User: A lysine stands out on the largely hydrophobic N-terminal helix of this target, an outer membrane beta-barrel protein from Comamonadaceae.

Target: MKTMKFKFLALAALTCLSTTVMAQNIKGYIGFGGGSAFSSIKNTSTGNTSDYSTSSSVFFGGARINENFAVEAEYLSTGDFKDTGVHLKASGYGLSGVFSKPVGNWTFSGKVGLTSISTKLSATPGYVLTVPADQTKAGISFGGMIDYSFTQHAALRVALSSYDYEAGAGALSGRMGTLNVAGVFSF

Starting minibinder: SMEDYLDEELEKLIKELKEEYPKASGKMKESIGYLIQMAEAALNNDVDAFIKAFMDLAEVAAR

A model of the two together, with the target as the first chain:
């Protein structure tokens, strides 16, 4: 991940978190879930685009600064995006600002953040990779979430997110989308 | 430069947190400790360490 963008977001997050911790106002949460990952994969040599889907898994933790703002970290992992001769798997970490509007037991949120997405290409039998198998790319994530709170400690989240990735030393690129359902546990 | 400014602000934050750390106890001390780890990770451009320390902070808040 490029230093300038990360340092700016990190400083902003740290300033908010430090203020909240020092005022003893921090309210933490964790969550996990899964669903589907989707990608339109562009071959940068040909310009061709193909659409793929697979499973996704997510774990996340966050600090709620106030009812309208939280800082959230996540780990995501996908199944294999499959094509003839090659499989692609993605995993990574992200840190996001989460902007929320609670309405009764519902919370409508958007997020924007930075990610580090690692991709792995695997050749199927009878094929050979002509590009590096592994790549990690820093990028921007954004998404939206709707949470329904059953109690002050438990909620269900439906989240739609978008992530930057590259694979094969830039031979493949695109944005990966996820649609996840997760349990959220607050303190 | 902007990066020099960000580094200076991160170092200032680290200093402030380290001054508060020995005064704190319990969950507050653990939380300040993870904030220090996050700030040092940011200064070193270590995204993985930053996210890990943040997840640890969230866990402290959960307890």
């Amino acid at each position: 991940m490029k230093t300038m963008k990360f340092k700016f977001l990190a400083l902003a997050a740290l300033t908010c978190l430090s203020t909240t911790v020092m005022a003893q106002n921090i309210k933490g949460y964790i969550g996990f879930g899964g669903g589907s990952a989707f990608s339109s994969i562009k071959n940068t040599s040909t310009g061709n685009t193909s659409d793929y889907s697979t499973s996704s898994s997510v774990f996340f933790g966050g600090a709620r600064i106030n009812e309208n703002f939280a800082v959230e970290a996540e780990y995501l992992s996908t199944g294999d995006f499959k094509d003839t001769g090659v499989h692609l798997k993605a995993s990574g970490y992200g840190l996001s600002g989460v902007f929320s509007k609670p309405v009764g037991n519902w919370t409508f949120s958007g997020k924007v953040g930075l990610t580090s997405i690692s991709t792995k290409l695997s050749a199927t039998p009878g094929y050979v990779l002509t590009v590096p198998a592994d790549q990690t790319k820093a990028g921007i994530s954004f998404g939206g979430m709707i949470d329904y709170s059953f109690t002050q400690h438990a909620a269900l989240r439906v989240a739609l997110s978008s992530y930057d990735y590259e694979a094969g030393a830039g031979a493949l690129s695109g944005r990966m989308g996820t649609l996840n359902v997760a349990g959220v546990f607050s303190f | 430069s902007m990066e020099d400014y960000l580094d200076e602000e991160l170092e200032k934050l680290i200093k402030e947190l380290k001054e508060e750390y020995p005064k704190a106890s319990g969950k507050m001390k653990e939380s300040i400790g993870y904030l220090i780890q996050m700030a040092e990770a940011a200064l070193n451009n270590d995204v993985d360490a930053f996210i890990k320390a943040f997840m640890d902070l969230a866990e402290v808040a959960a307890r």

How do the two meet?

Expert: The binder's three helices lie against the target's helix, which carries that lysine, Lys7, and against the barrel strands. All structures and binding effects here come from computed models of the complex, not from measurement.

User: What does D7A/M38Q do to the binder?

Expert: Binder Asp7 forms a salt bridge with target Lys7, and Met38 rests on target Leu14 and Leu17. The mutant ranks lower, with no reliable pose. Losing the charge pair or putting an amide against leucines could each be responsible.

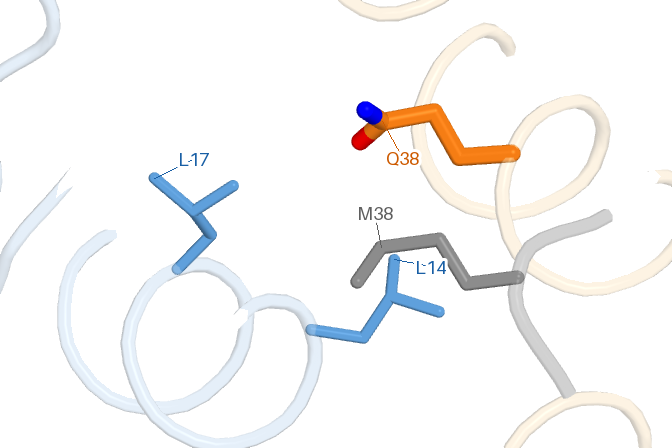
M38Q near target Leu14 and Leu17, with the old side chain gray, the new one orange and target residues blue. Dashes in these pictures mark polar contacts in a single prediction; a bond that most other predictions lack is treated as absent in the text.

User: And S31G/A62L?

Expert: Binder Ser31 touches target Val21, and Ala62 touches target Phe187. The pair ranks worse and cannot be placed confidently. Glycine may loosen the second helix, though the leucine could also be at fault.

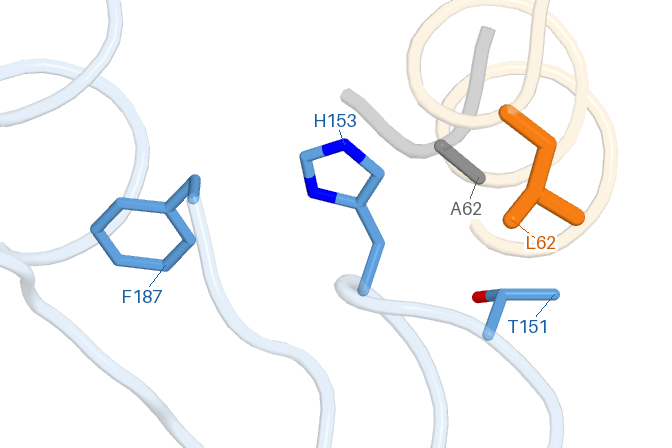
A62L with target Thr151, His153 and Phe187.

User: What about D48N/I51M?

Expert: In the binder's third helix, Asp48 grazes target Tyr93, while Ile51 sits on Tyr93 and Gly94. Predicted affinity is lower, and the pose is uncertain. Flexible methionine may fit the strands less snugly, but its effect cannot be separated from the lost charge.

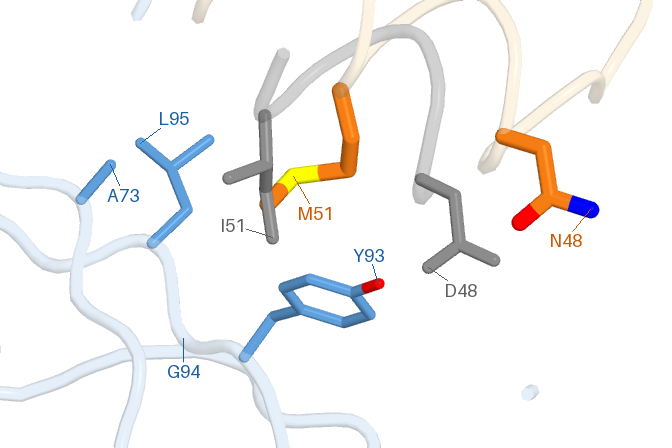
I51M and D48N with target Ala73, Tyr93, Gly94 and Leu95.

User: How does L35S fare?

Expert: Binder Leu35 nestles against target Leu17, Ser18 and Val21. Serine ranks worse. No dependable pose emerges, probably because a small polar group leaves this greasy patch uncovered.

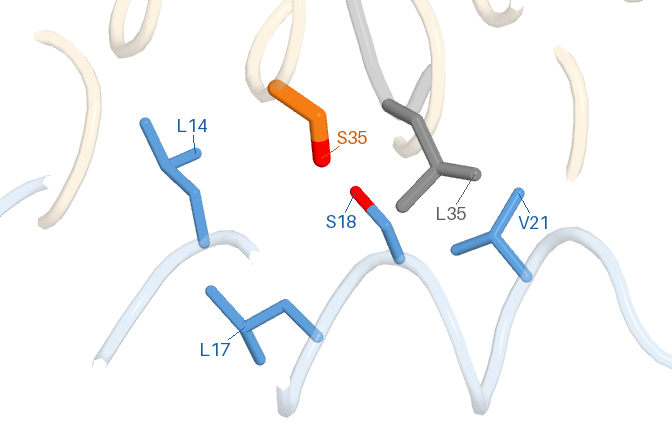
L35S with target Leu14, Leu17, Ser18 and Val21.

User: And A62M?

Expert: Replacing the alanine beside target Phe187 leaves the rank about the same. Methionine keeps that contact and reaches target Ile30, so a flexible chain seems to fit without helping. The parent sequence stays unchanged.

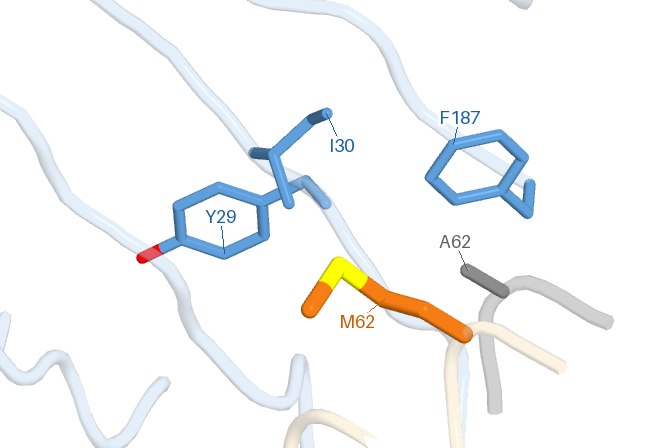
A62M with target Tyr29, Ile30 and Phe187.

User: What happens with E3S/E20D?

Expert: Binder Glu3 touches target Met4 and pairs with Lys7, while Glu20 lies on target Met22. Predicted affinity hardly changes. Ser3 gives up the salt bridge, Asp20 keeps Met22, and the pose shifts. Binder Phe54 gains target Ile30, Phe32 and Phe59, perhaps offsetting losses elsewhere. Neither substitution is kept.

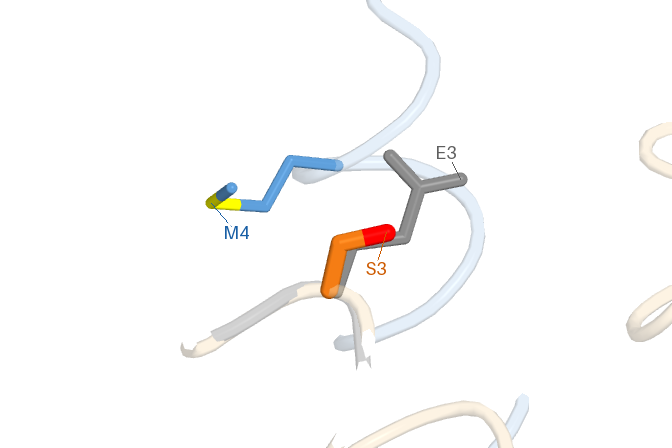
E3S near target Met4, with the old binder laid onto the new pose.

User: And L35D?

Expert: This replaces the binder leucine on target Leu17, Ser18 and Val21, and it ranks lower. No confident pose is found. Burying a charge is costly, and together with serine this suggests the position needs a hydrophobic side chain.

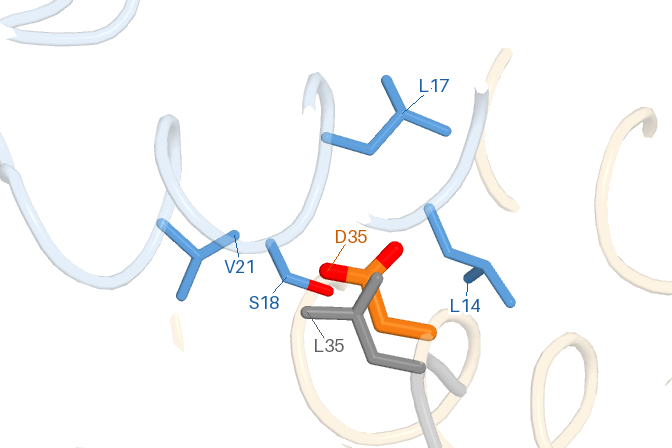
L35D with target Leu14, Leu17, Ser18 and Val21.

User: What does M28K/V47L do?

Expert: Binder Met28 contacts target Val21, Met22 and Gln24, and Val47 contacts target Phe6. The mutant ranks far better and becomes the parent sequence. Lys28 keeps Met22 and Gln24, while Leu47 extends to target Met1 and Tyr93. Binder Ala62 also gains a backbone hydrogen bond with target Phe187. Leucine bridging the target's helix and barrel may help, but either substitution could be behind the gain.

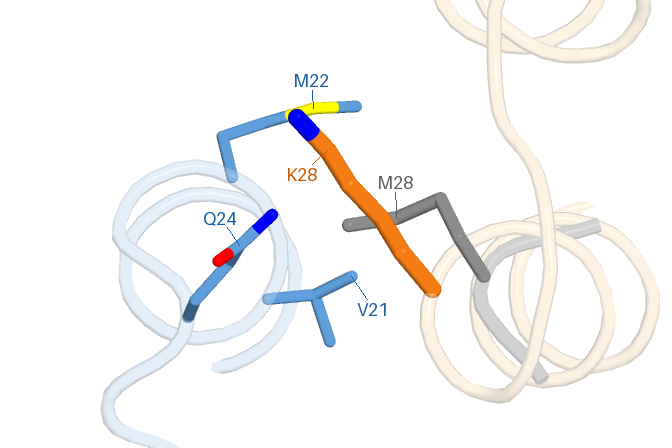
M28K with target Val21, Met22 and Gln24.

User: And D48E on that parent?

Expert: Binder Asp48 only brushes target Tyr93. With glutamate, predicted affinity is much higher, so it joins the parent sequence. Glu48 lies against the ring, and binder Ile51 gains target Leu95. The extra methylene probably supplies the reach while preserving the charge.

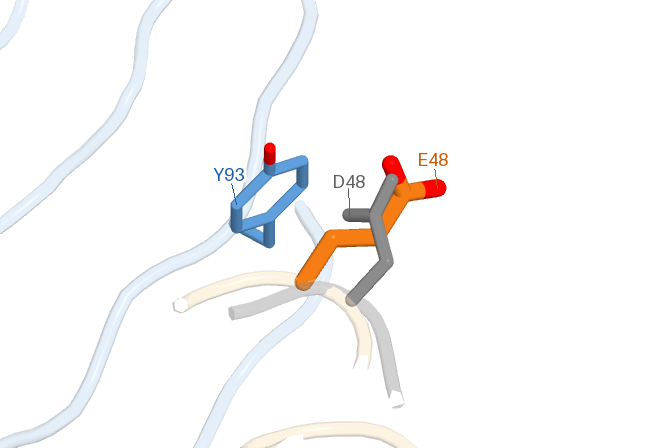
D48E beside target Tyr93.

User: What about N45Y/A62V?

Expert: Binder Asn45, in a loop, hydrogen bonds to target Thr3. Ala62 now touches target Gly28 and Tyr29, besides its backbone bond to Phe187. This mutant ranks far worse, without a trustworthy pose. Tyrosine may disrupt the loop, or branched valine may strain the helix end.

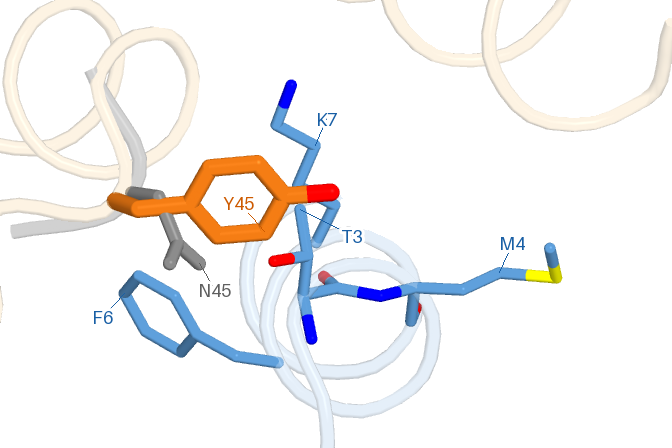
N45Y near target Thr3, Met4, Phe6 and Lys7, with the mutant laid onto the earlier pose.

User: How does L47I compare?

Expert: Binder Leu47 spans target Phe6 and Tyr93. Its isomer ranks far lower. Isoleucine holds only Phe6, and the pose shifts. Like the original valine, it branches next to the backbone and misses Tyr93, suggesting that shape matters more than size.

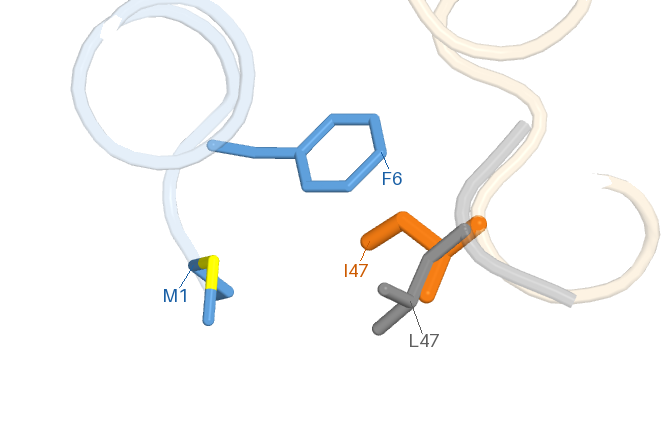
L47I near target Met1 and Phe6, with the old binder laid onto the new pose.

User: And K28E/A58F?

Expert: Binder Lys28 rests on target Met22 and Gln24, and Ala58 on target Gly61 and Gly62. Predicted affinity is much lower. Glu28 scarcely reaches its partners, Phe58 swaps Gly61 for target Gly28, and binder Leu47 loses target Tyr93. The rigid ring may lift the helix, though the charge reversal could matter too.

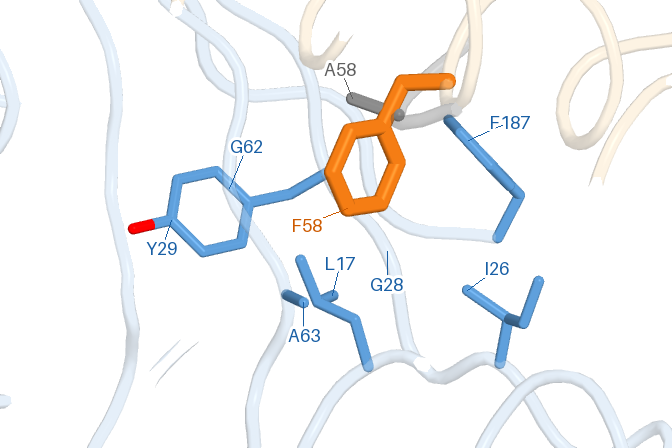
A58F with target Leu17, Ile26, Gly28, Tyr29, Gly62, Ala63 and Phe187.

User: What does A61I/A62N do?

Expert: Binder Ala61 touches target Ile26 and makes a backbone bond to Gly28, while Ala62 sits by target Gly28, Tyr29 and Phe187. The pair ranks much worse. Ile61 adds target Lys27, and Asn62 bonds to the backbone of target Phe185 and Phe187. However, the backbone-to-backbone bonds vanish, and binder Leu57 loses target Leu17 and Ile26, so the larger residues may unseat the helix end.

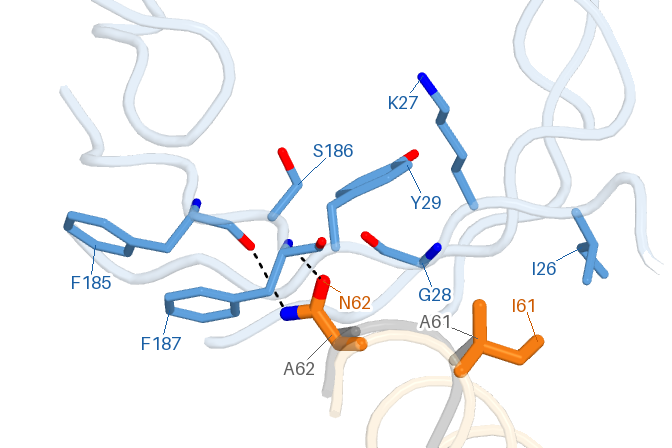
A62N and A61I with target Ile26, Lys27, Gly28, Tyr29, Phe185, Ser186 and Phe187.

User: And L43K?

Expert: Binder Leu43 makes only glancing contact with target Lys7. The rank is essentially unchanged, and leucine stays. Lys43 hydrogen bonds to Lys7 through its backbone, which suggests its side chain matters little.

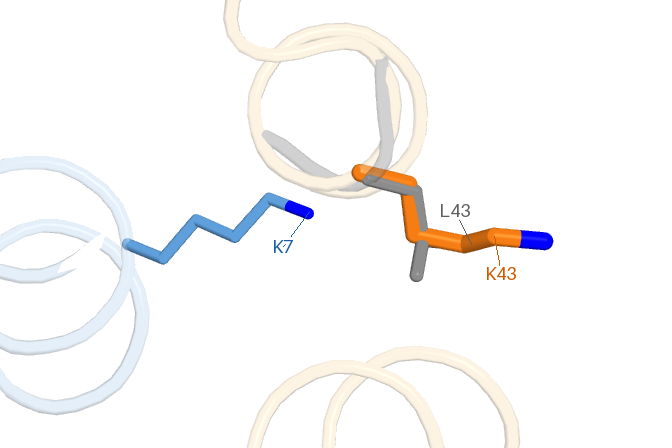
L43K beside target Lys7.

User: What about D7F?

Expert: Binder Asp7 is salt-bridged to target Lys7. Phenylalanine ranks far worse, and the pose becomes uncertain. A ring cannot replace the charge pair, which fits the earlier mutant containing D7A.

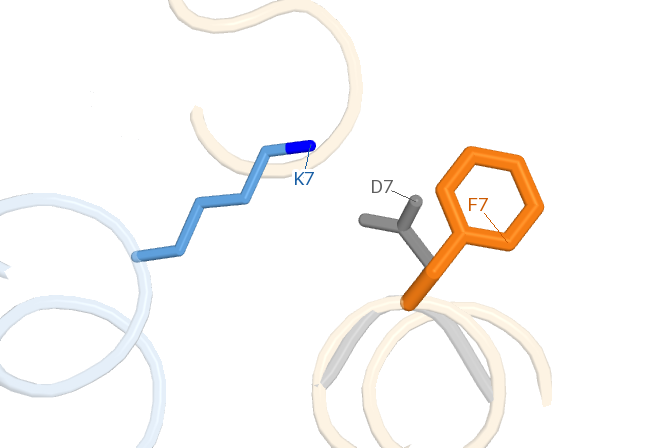
D7F near target Lys7, with the mutant laid onto the earlier pose.

User: And A58L?

Expert: Binder Ala58 lies over target Gly61 and Gly62. Predicted affinity is higher with leucine, which is kept. It holds both glycines and adds target Ala63. Glycines leave a hollow on the strand, and leucine plausibly fills it without the rigid bulk of phenylalanine.

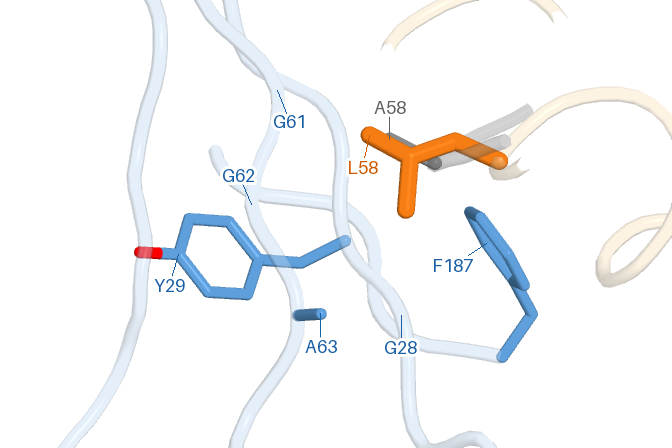
A58L with target Gly28, Tyr29, Gly61, Gly62, Ala63 and Phe187.

User: Which design is best overall?

Expert: The one carrying M28K/V47L/D48E/A58L, which ranks far better than the start and has a confidently predicted interface.

Final sequence: SMEDYLDEELEKLIKELKEEYPKASGKKKESIGYLIQMAEAALNNDLEAFIKAFMDLLEVAAR

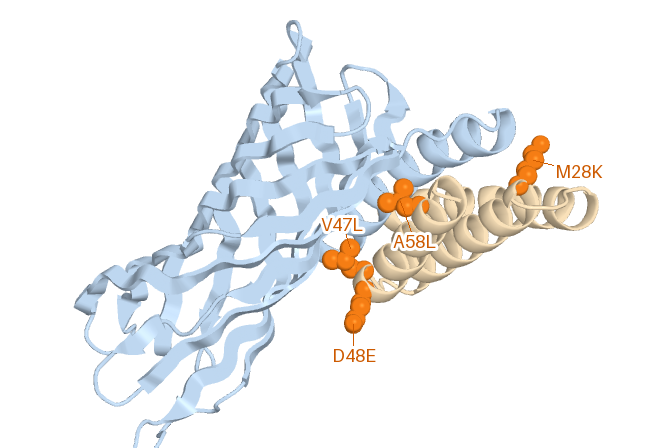
The whole final complex, with the target pale blue, the binder pale orange and side chains that differ from the start as orange spheres.

User: So what does this target want from a binder?

Expert: The predictions favor a mostly hydrophobic face with well-placed acids. Along the target's helix, that means binder Asp7 pairing with Lys7, and Leu35 covering Leu17 and Val21. On the barrel, they favor Leu47 bridging target Phe6 and Tyr93, Glu48 reaching Tyr93, and Leu58 over the glycines. Binder Phe50, Ile51 and Phe54 also pack broadly here, though none is varied alone.

They disfavor polar residues at binder position 35, an aromatic in place of Asp7 and beta-branching at 47. With less certainty, since the evidence comes from paired substitutions, they favor keeping Asn45, Lys28 and the alanines at 61 and 62, and avoiding phenylalanine at 58.